# Shaping a Minibinder Against a Bacterial Nucleotidyltransferase

The starting design was a helical minibinder of 90 residues that laid its second and third helices against a bacterial nucleotidyltransferase. Nothing was measured here: all structures and outcomes are computed predictions.

Target sequence: MFGLDDKEIQAIKVVLNSNNITKSIVFGSRAKGNYKKSSDVDIAIIGNERKIAYQLNEEGNLPYFFDIINLQKITNKNLLAHIDRVGKEI

Starting binder sequence: MSEVEKLIKEMIDYIKANPELFEPGGGSAEVAEFLRRKLEEAKRLVVEGQISLDEYERVKDVKRQIQIIARKAAKGGPASGDYKAVLALQ

In silico complex, binder last:
Amino acid sequence: MFGLDDKEIQAIKVVLNSNNITKSIVFGSRAKGNYKKSSDVDIAIIGNERKIAYQLNEEGNLPYFFDIINLQKITNKNLLAHIDRVGKEI
Amino acid sequence: MSEVEKLIKEMIDYIKANPELFEPGGGSAEVAEFLRRKLEEAKRLVVEGQISLDEYERVKDVKRQIQIIARKAAKGGPASGDYKAVLALQ
């Protein structure tokens, strides 16, 4: 799922759960299914996006760049429509 | 010049102006901090609707390539072909 194996998905969930993140939506190419190996993992959350990004990118051992955005800060209607159309909860 | 072209140019100009940061024992942490600030700039633009998601992905691609080169340089010297390839991204 998302081009990630089950252990990688679980590791992401551990970080999200340990920070009490209850809304987390993968979007972008990994949600659409047209990703490349090098594609970022794009996740929209309700919560502290900078803390989650730091924990996934700098403290994690996963071989991906994580791009975390704050769902509540989005006013770009096209981005909201993209997330609504292709987004998948993780 | 578009906001996306401006951001990409700023990132390329940065590596041209700071070649010492891409040497062994160099400033890969400093490069990562610069790239983080540029990504935060691009993130604000896409969440506010000033650039498209596709444009944002172009910025992330350039950022990712520079970050990979900086990390390789920190481990054992400049990746000679990789550094020149990033300079040609313009």
């Amino acid at each position: 799922m998302f081009g990630l194996d089950d252990k990688e998905i679980q590791a992401i969930k551990v970080v999200l759960n340990s920070n009490n993140i209850t809304k987390s939506i993968v979007f972008g190419s990994r949600a659409k299914g047209n990703y490349k190996k090098s594609s970022d993992v794009d996740i929209a959350i309700i919560g502290n996006e900078r803390k989650i990004a730091y924990q996934l990118n700098e403290e994690g051992n996963l071989p991906y760049f994580f791009d975390i955005i704050n769902l509540q800060k989005i006013t770009n209607k096209n981005l909201l429509a993209h997330i609504d159309r292709v987004g998948k909860e993780i | 010049m578009s906001e996306v072209e401006k951001l990409i140019k700023e990132m390329i100009d940065y590596i041209k102006a700071n070649p010492e940061l891409f040497e062994p024992g160099g400033g890969s942490a400093e490069v990562a901090e610069f790239l983080r600030r540029k990504l935060e700039e691009a993130k604000r633009l896409v969440v506010e609707g000033q650039i498209s998601l596709d444009e944002y992905e172009r910025v992330k691609d350039v950022k990712r390539q520079i970050q990979i080169i900086a990390r390789k340089a920190a481990k054992g010297g400049p990746a000679s072909g990789d550094y020149k390839a990033v300079l040609a991204l313009q």

On binder helix 2, Val47 rested against target Ile74, the backbone around it hydrogen-bonded to target Thr75 and Asn76, and Lys43 paired with target Asp67. On helix 3, Leu53 met target Leu79 and His82, while Lys60 formed salt bridges with target Asp40, Asp42 and Asp67. Farther along, binder Arg64, Gln67 and Arg71 gathered around target Phe65.

## Helix 2 and the adjoining loop

The first variant, R36K/G49S, was less likely to bind than the starting design, by the model. Binder Arg36 had been near the like charge of target Arg50, whereas Lys36 made no lasting contact. Ser49 leaned on target Asn76, which glycine had only grazed. Target Phe65 gained binder Leu39 as a neighbour but lost Arg64 and Gln67. The starting design remained the current lead.

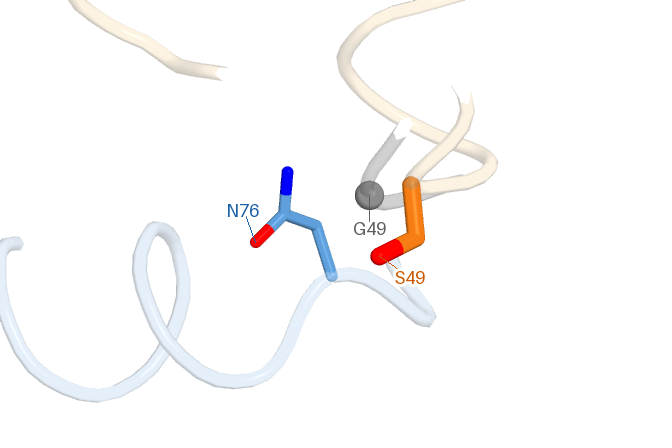
G49S beside target Asn76, with the old side chain in gray, the new one in orange and target residues in blue. These views use one predicted model apiece and draw its polar contacts as dashes; only those that persist from model to model count as bonds in the text.

G49S alone also lowered the predicted likelihood of binding. The serine touched target Asn76 and hydrogen-bonded to its backbone, and binder Arg64 settled against target Ser38. These added contacts do not explain the decline, and the edit was not kept.

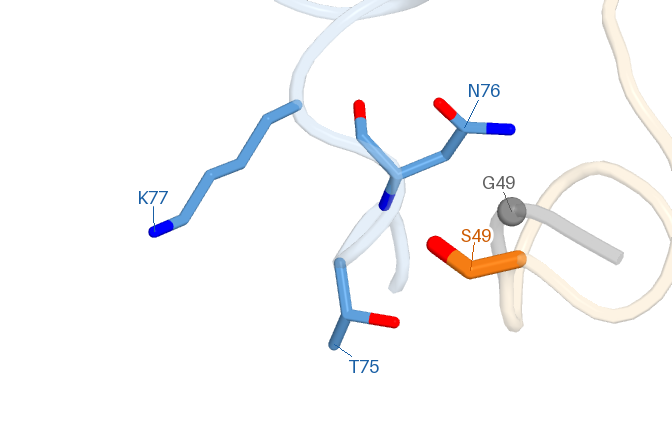
G49S with target Thr75, Asn76 and Lys77.

## Helices 3 and 4 and target Phe65

With Q67R/A88L, the modelled chance of binding stayed about the same. Binder Arg67 gave up the glutamine's contact with target Phe65, and position 88 had no stable partner before or after. Binder Leu39 replaced Arg64 against that ring, and Val47 lost a hydrogen bond to target Thr75. Neither edit was retained.

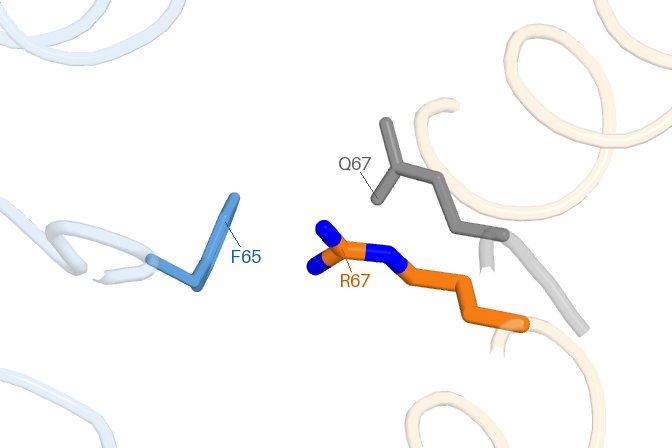
Q67R, from Q67R/A88L, near target Phe65.

Q67R by itself was about as likely to bind as the current lead, by the model, and was also set aside. Again target Phe65 lost binder residues 64 and 67 and gained Leu39. One contact with the aromatic ring may have compensated for the loss of others.

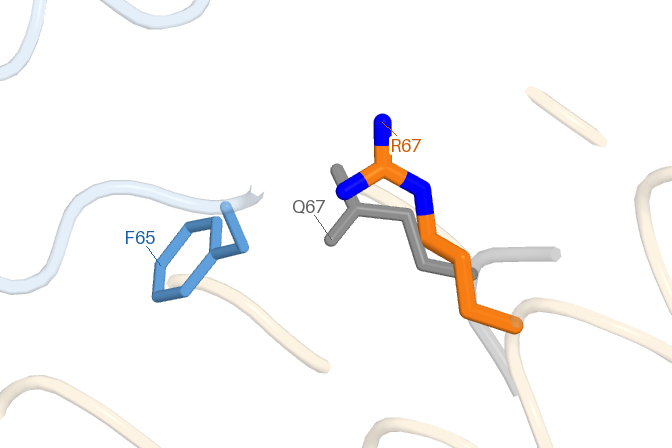
The single edit Q67R near target Phe65.

K63G made no clear difference to the predicted chance of binding, so the lead stood. Binder Lys63 had only brushed target Phe65, and glycine made no persistent contact. Although glycine generally destabilizes helices, this side chain apparently contributed little to the starting interface.

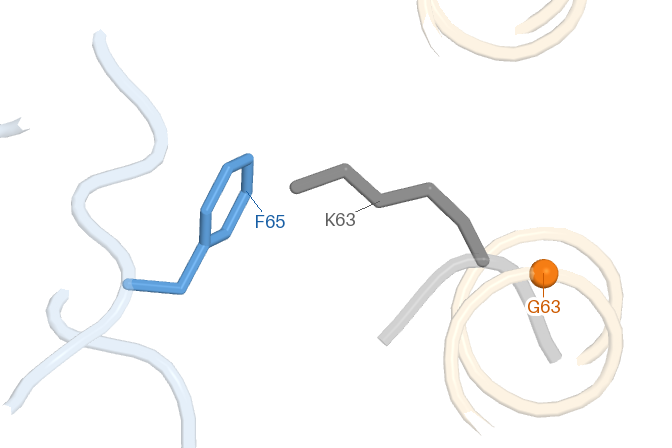
K63G near target Phe65.

For A88L alone, the model found binding neither more nor less likely. Neither alanine nor the larger leucine engaged the target from this site on helix 4, so the added nonpolar surface had no evident use. Ala88 stayed.

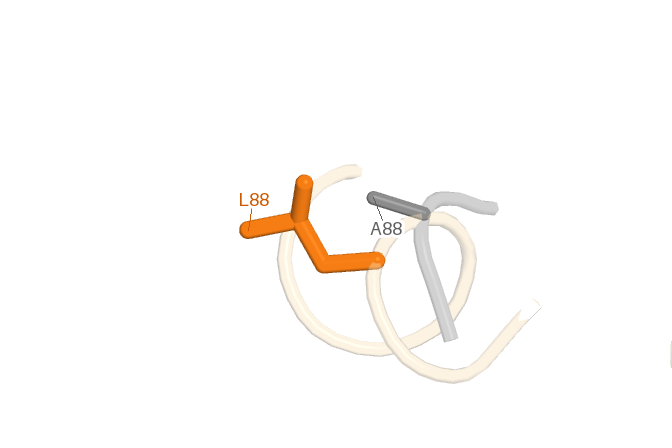
A88L, with no target residue close enough to be drawn.

## The end of helix 2 and target Asn76

The pair G49S/A88L was less likely to bind, according to the model. Binder Ser49 pressed against target Asn76, Leu88 remained unengaged, and Leu53 lost touch with target Leu79. The result matched that of G49S alone, suggesting that the serine was responsible in this background.

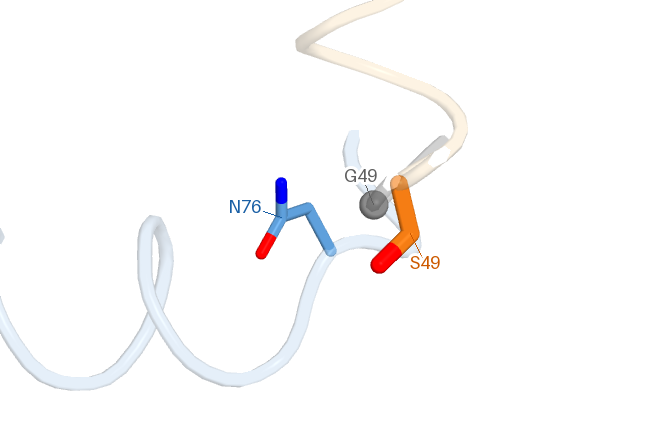
G49S, from G49S/A88L, beside target Asn76.

V47W reduced the computed likelihood of binding. Tryptophan kept the valine's backbone hydrogen bonds and its contact with target Ile74, and also reached target Glu49, Ile69 and Lys73. However, binder Lys43 no longer lay against target Ile69, nor binder Lys60 against target Asp40. The bulky ring may have gained its reach at the expense of the surrounding fit.

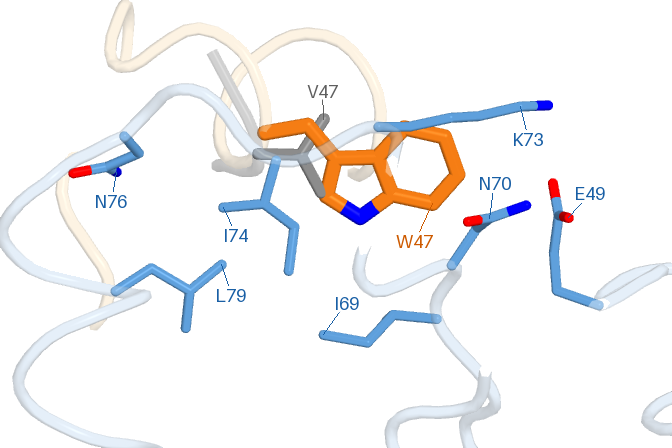
V47W among target Glu49, Ile69, Lys73, Ile74 and their neighbours.

The model judged V47E/Q67R less likely to bind than the current lead. Binder Glu47 preserved the backbone hydrogen bonds but lost the nonpolar contact with target Ile74, while Arg67 only skimmed target Glu58 and Phe65. Because Q67R alone had been neutral, the probable cause was the glutamate, a charged group poorly suited to an isoleucine neighbour.

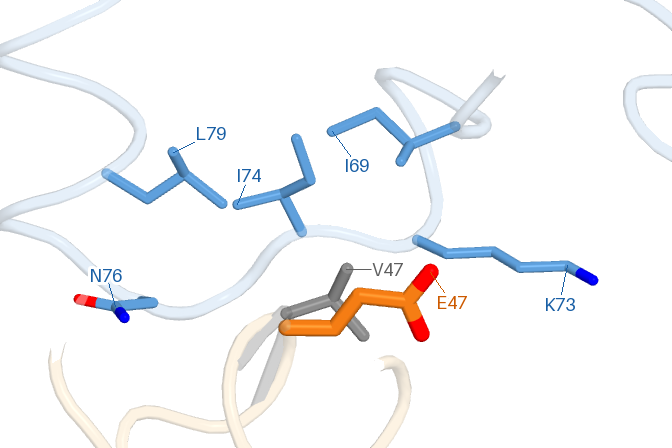
V47E with target Ile69, Lys73, Ile74, Asn76 and Leu79.

After V46S, binding was predicted to be less likely. The backbone at binder position 46 still hydrogen-bonded to target Asn76, but Val47 lost a hydrogen bond to target Thr75, and Leu53 parted from target His82. Valine may have supported these neighbours in a way that a small polar residue could not. None of these variants replaced the lead.

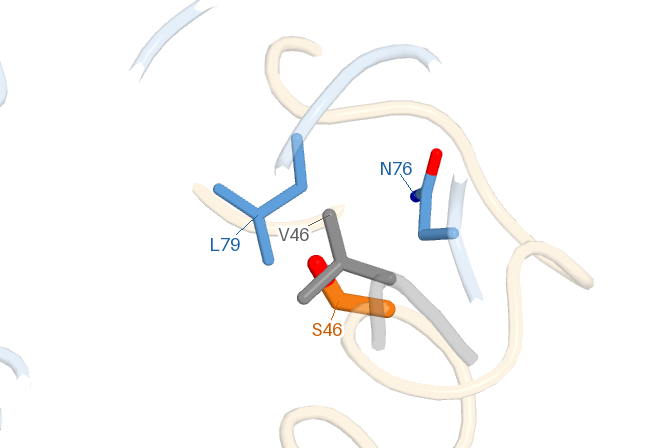
V46S near target Asn76 and Leu79.

## Helix 3 and the target's aspartates

K60E made binding less likely in the model and was dropped. Binder Lys60 had formed salt bridges with target Asp40, Asp42 and Asp67, and glutamate put a negative charge beside the same carboxylates. Exchanging attraction for repulsion is the simplest explanation.

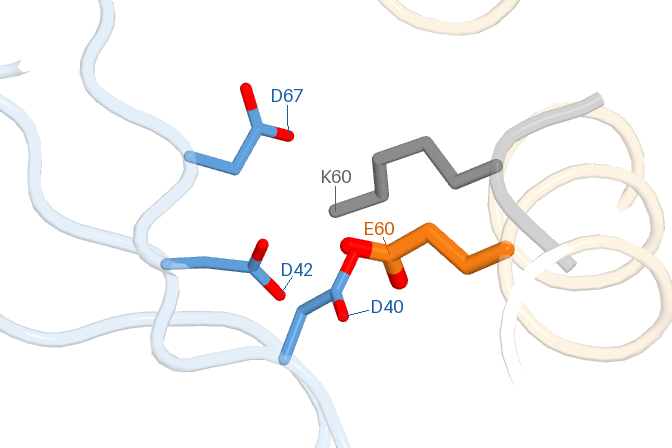
K60E facing target Asp40, Asp42 and Asp67.

## Helices 1 and 2, the loop and the C-terminus

K16D/G49S was far more likely to bind, by the model, and became the current lead. Position 16, on binder helix 1, had no regular target contact as either lysine or aspartate. Ser49 hydrogen-bonded through its backbone to target Asn76, and the binder shifted on the target. Binder Lys43 left target Asp67, Ile68 and Ile69 for a salt bridge with target Glu49, despite the nearby positive charge of target Arg50. Binder Gln50 gained a hydrogen bond to the backbone of target Thr75.

Since G49S alone had been unfavorable, Asp16 evidently mattered, although the contacts do not show how. K16D was never tried alone, so whether it needed the serine is unknown. Both edits were carried forward.

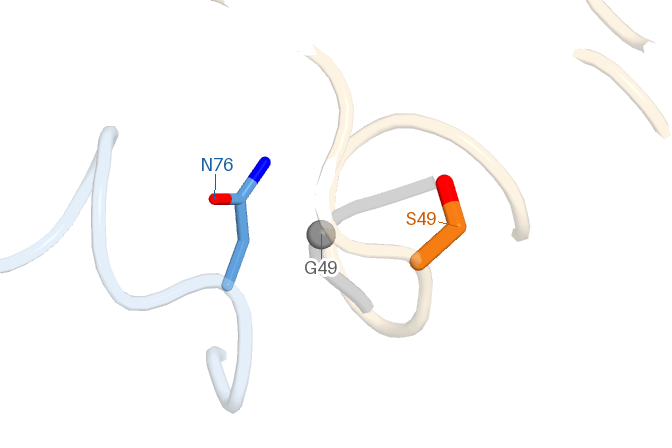
G49S, from K16D/G49S, beside target Asn76.

E40Y left the design far less likely to bind in the prediction. In the current lead, Glu40 on binder helix 2 formed a salt bridge with target Arg50, which neutral tyrosine cannot reproduce. The variant could not be placed reliably on the target, so the loss of that pairing is only an inferred cause.

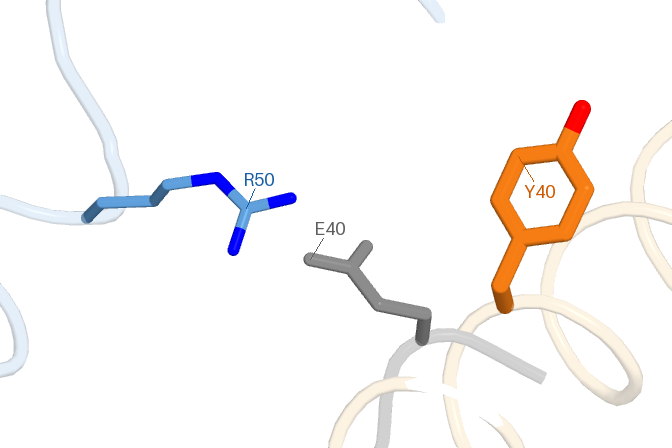
E40Y near target Arg50, with the variant laid onto the earlier design's pose.

With Q50A/Q90R, the computed chance of binding fell sharply. Binder Gln50 had hydrogen-bonded to the backbone of target Thr75 and Lys77, and the terminal Gln90 to target Asn57 and Glu58. Alanine cannot make side-chain hydrogen bonds, and arginine changes both reach and charge. No dependable arrangement of the complex emerged, and the effects of the two edits could not be separated.

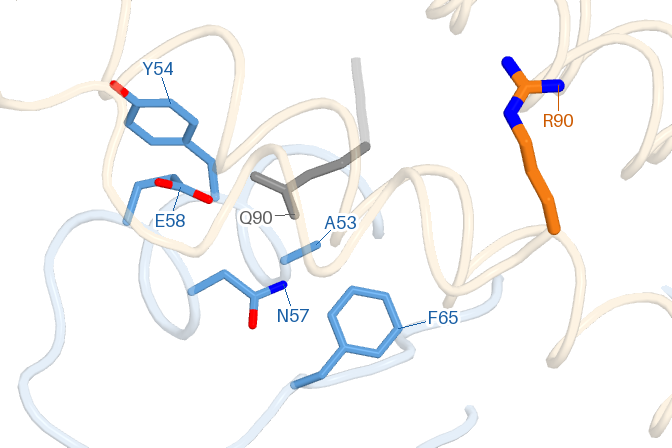
Q90R near target Ala53, Tyr54, Asn57, Glu58 and Phe65, with the variant laid onto the earlier design's pose.

L45F/Q90V was less likely to bind than the current lead, by the model. Binder Leu45 had scarcely reached target Asn76, and Phe45 found no consistent partner. Val90 lay against target Phe65 but lacked the glutamine's hydrogen bonds. Backbone hydrogen bonds from binder Gln50 to target Asn78 and binder Leu89 to target Arg50 also disappeared. The polar losses may have outweighed the new packing, though either edit could have been responsible. The lead remained K16D/G49S.

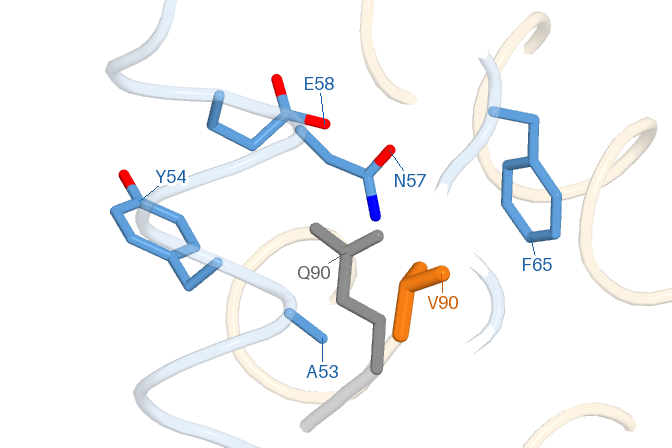
Q90V with target Ala53, Tyr54, Asn57, Glu58 and Phe65.

## The charged face of helix 3

K60R made predicted binding far less likely and was discarded. Binder Lys60 had paired with target Asp40 and Asp42, and arginine bridged to these and to target Asp67 as well. Yet the binder shifted: Lys43 returned from target Glu49 to target Asp67, and binder Glu48 lost its backbone hydrogen bond to target Thr75. The larger guanidinium group may have pushed the interface back toward its starting arrangement. Together with K60E, this suggests that both charge and shape mattered here.

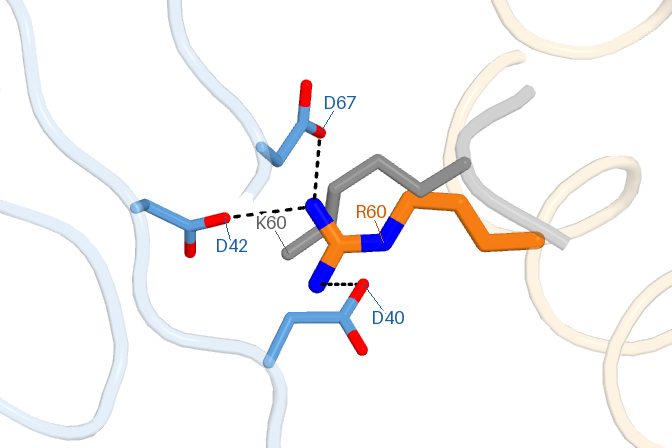
K60R facing target Asp40, Asp42 and Asp67.

Added to K16D/G49S, Q67R made binding more likely, by the model, and this variant became the current lead. Binder Gln67 had simply rested on target Phe65. Arginine kept that contact, lay along target Asn57, hydrogen-bonded to its backbone and formed a salt bridge with target Glu58. These gains apparently outweighed losses that included the hydrogen bond from binder Arg71 to target Asn57. The same edit had been neutral in the starting design, so the shifted pose probably brought its partners within reach.

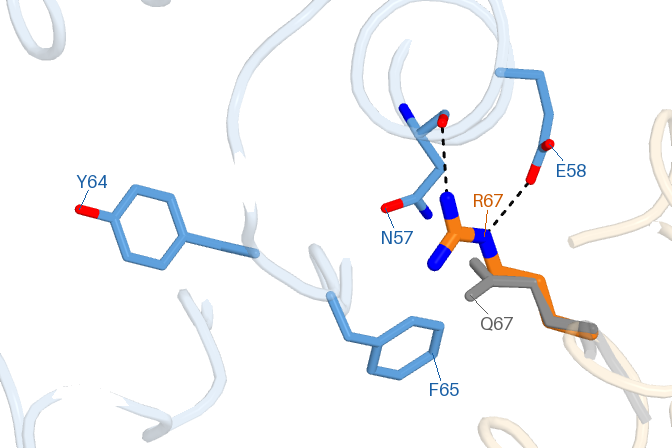
Q67R with target Asn57, Glu58, Tyr64 and Phe65.

R67M lowered the modelled likelihood of binding, and arginine was retained. Methionine made only glancing contact with target Phe65 and lost the interactions with target Asn57 and Glu58. A long, flexible side chain was apparently insufficient without a charged, hydrogen-bonding tip.

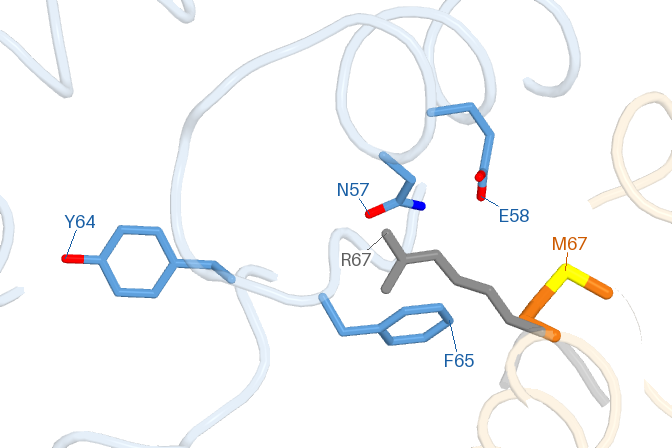
R67M with target Asn57, Glu58, Tyr64 and Phe65.

## The whole interface

The best design overall carried K16D/G49S/Q67R. It was predicted to be far more likely to bind than the starting design, and its interface was modelled with confidence.

Final binder sequence: MSEVEKLIKEMIDYIDANPELFEPGGGSAEVAEFLRRKLEEAKRLVVESQISLDEYERVKDVKRQIRIIARKAAKGGPASGDYKAVLALQ

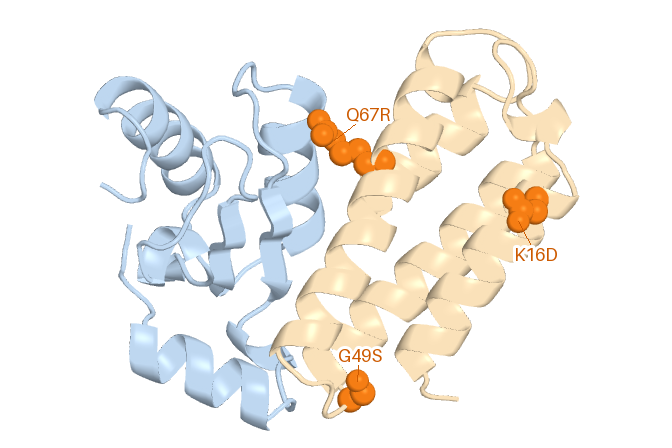
The final complex, with the target in pale blue, the binder in pale orange and the side chains changed by K16D/G49S/Q67R as orange spheres.

Against this target, the predictions favor well-placed complementary charges. On binder helix 3, that means lysine at 60 for target Asp40 and Asp42, and arginine at 67 for target Glu58. Binder Lys63, Arg64 and Arg71 also formed salt bridges in the final complex, though their contributions there were untested. On helix 2, the favored pose paired Glu40 with target Arg50 and Lys43 with target Glu49. It appeared when binder Asp16 and Ser49 were introduced together.

The predictions also favor a close fit to the target stretch from Ile74 to His82: compact valines at binder positions 46 and 47, backbone hydrogen bonds through position 51, and nonpolar contact from Leu53. The hydrogen-bonding glutamines at binder positions 50 and 90 seem worth keeping, although they were changed only in paired edits. The changes to avoid in the binder, by the model, are glutamate or arginine at 60, tyrosine at 40, serine at 46, a bulky or acidic residue at 47, methionine in place of Arg67, and Ser49 without Asp16.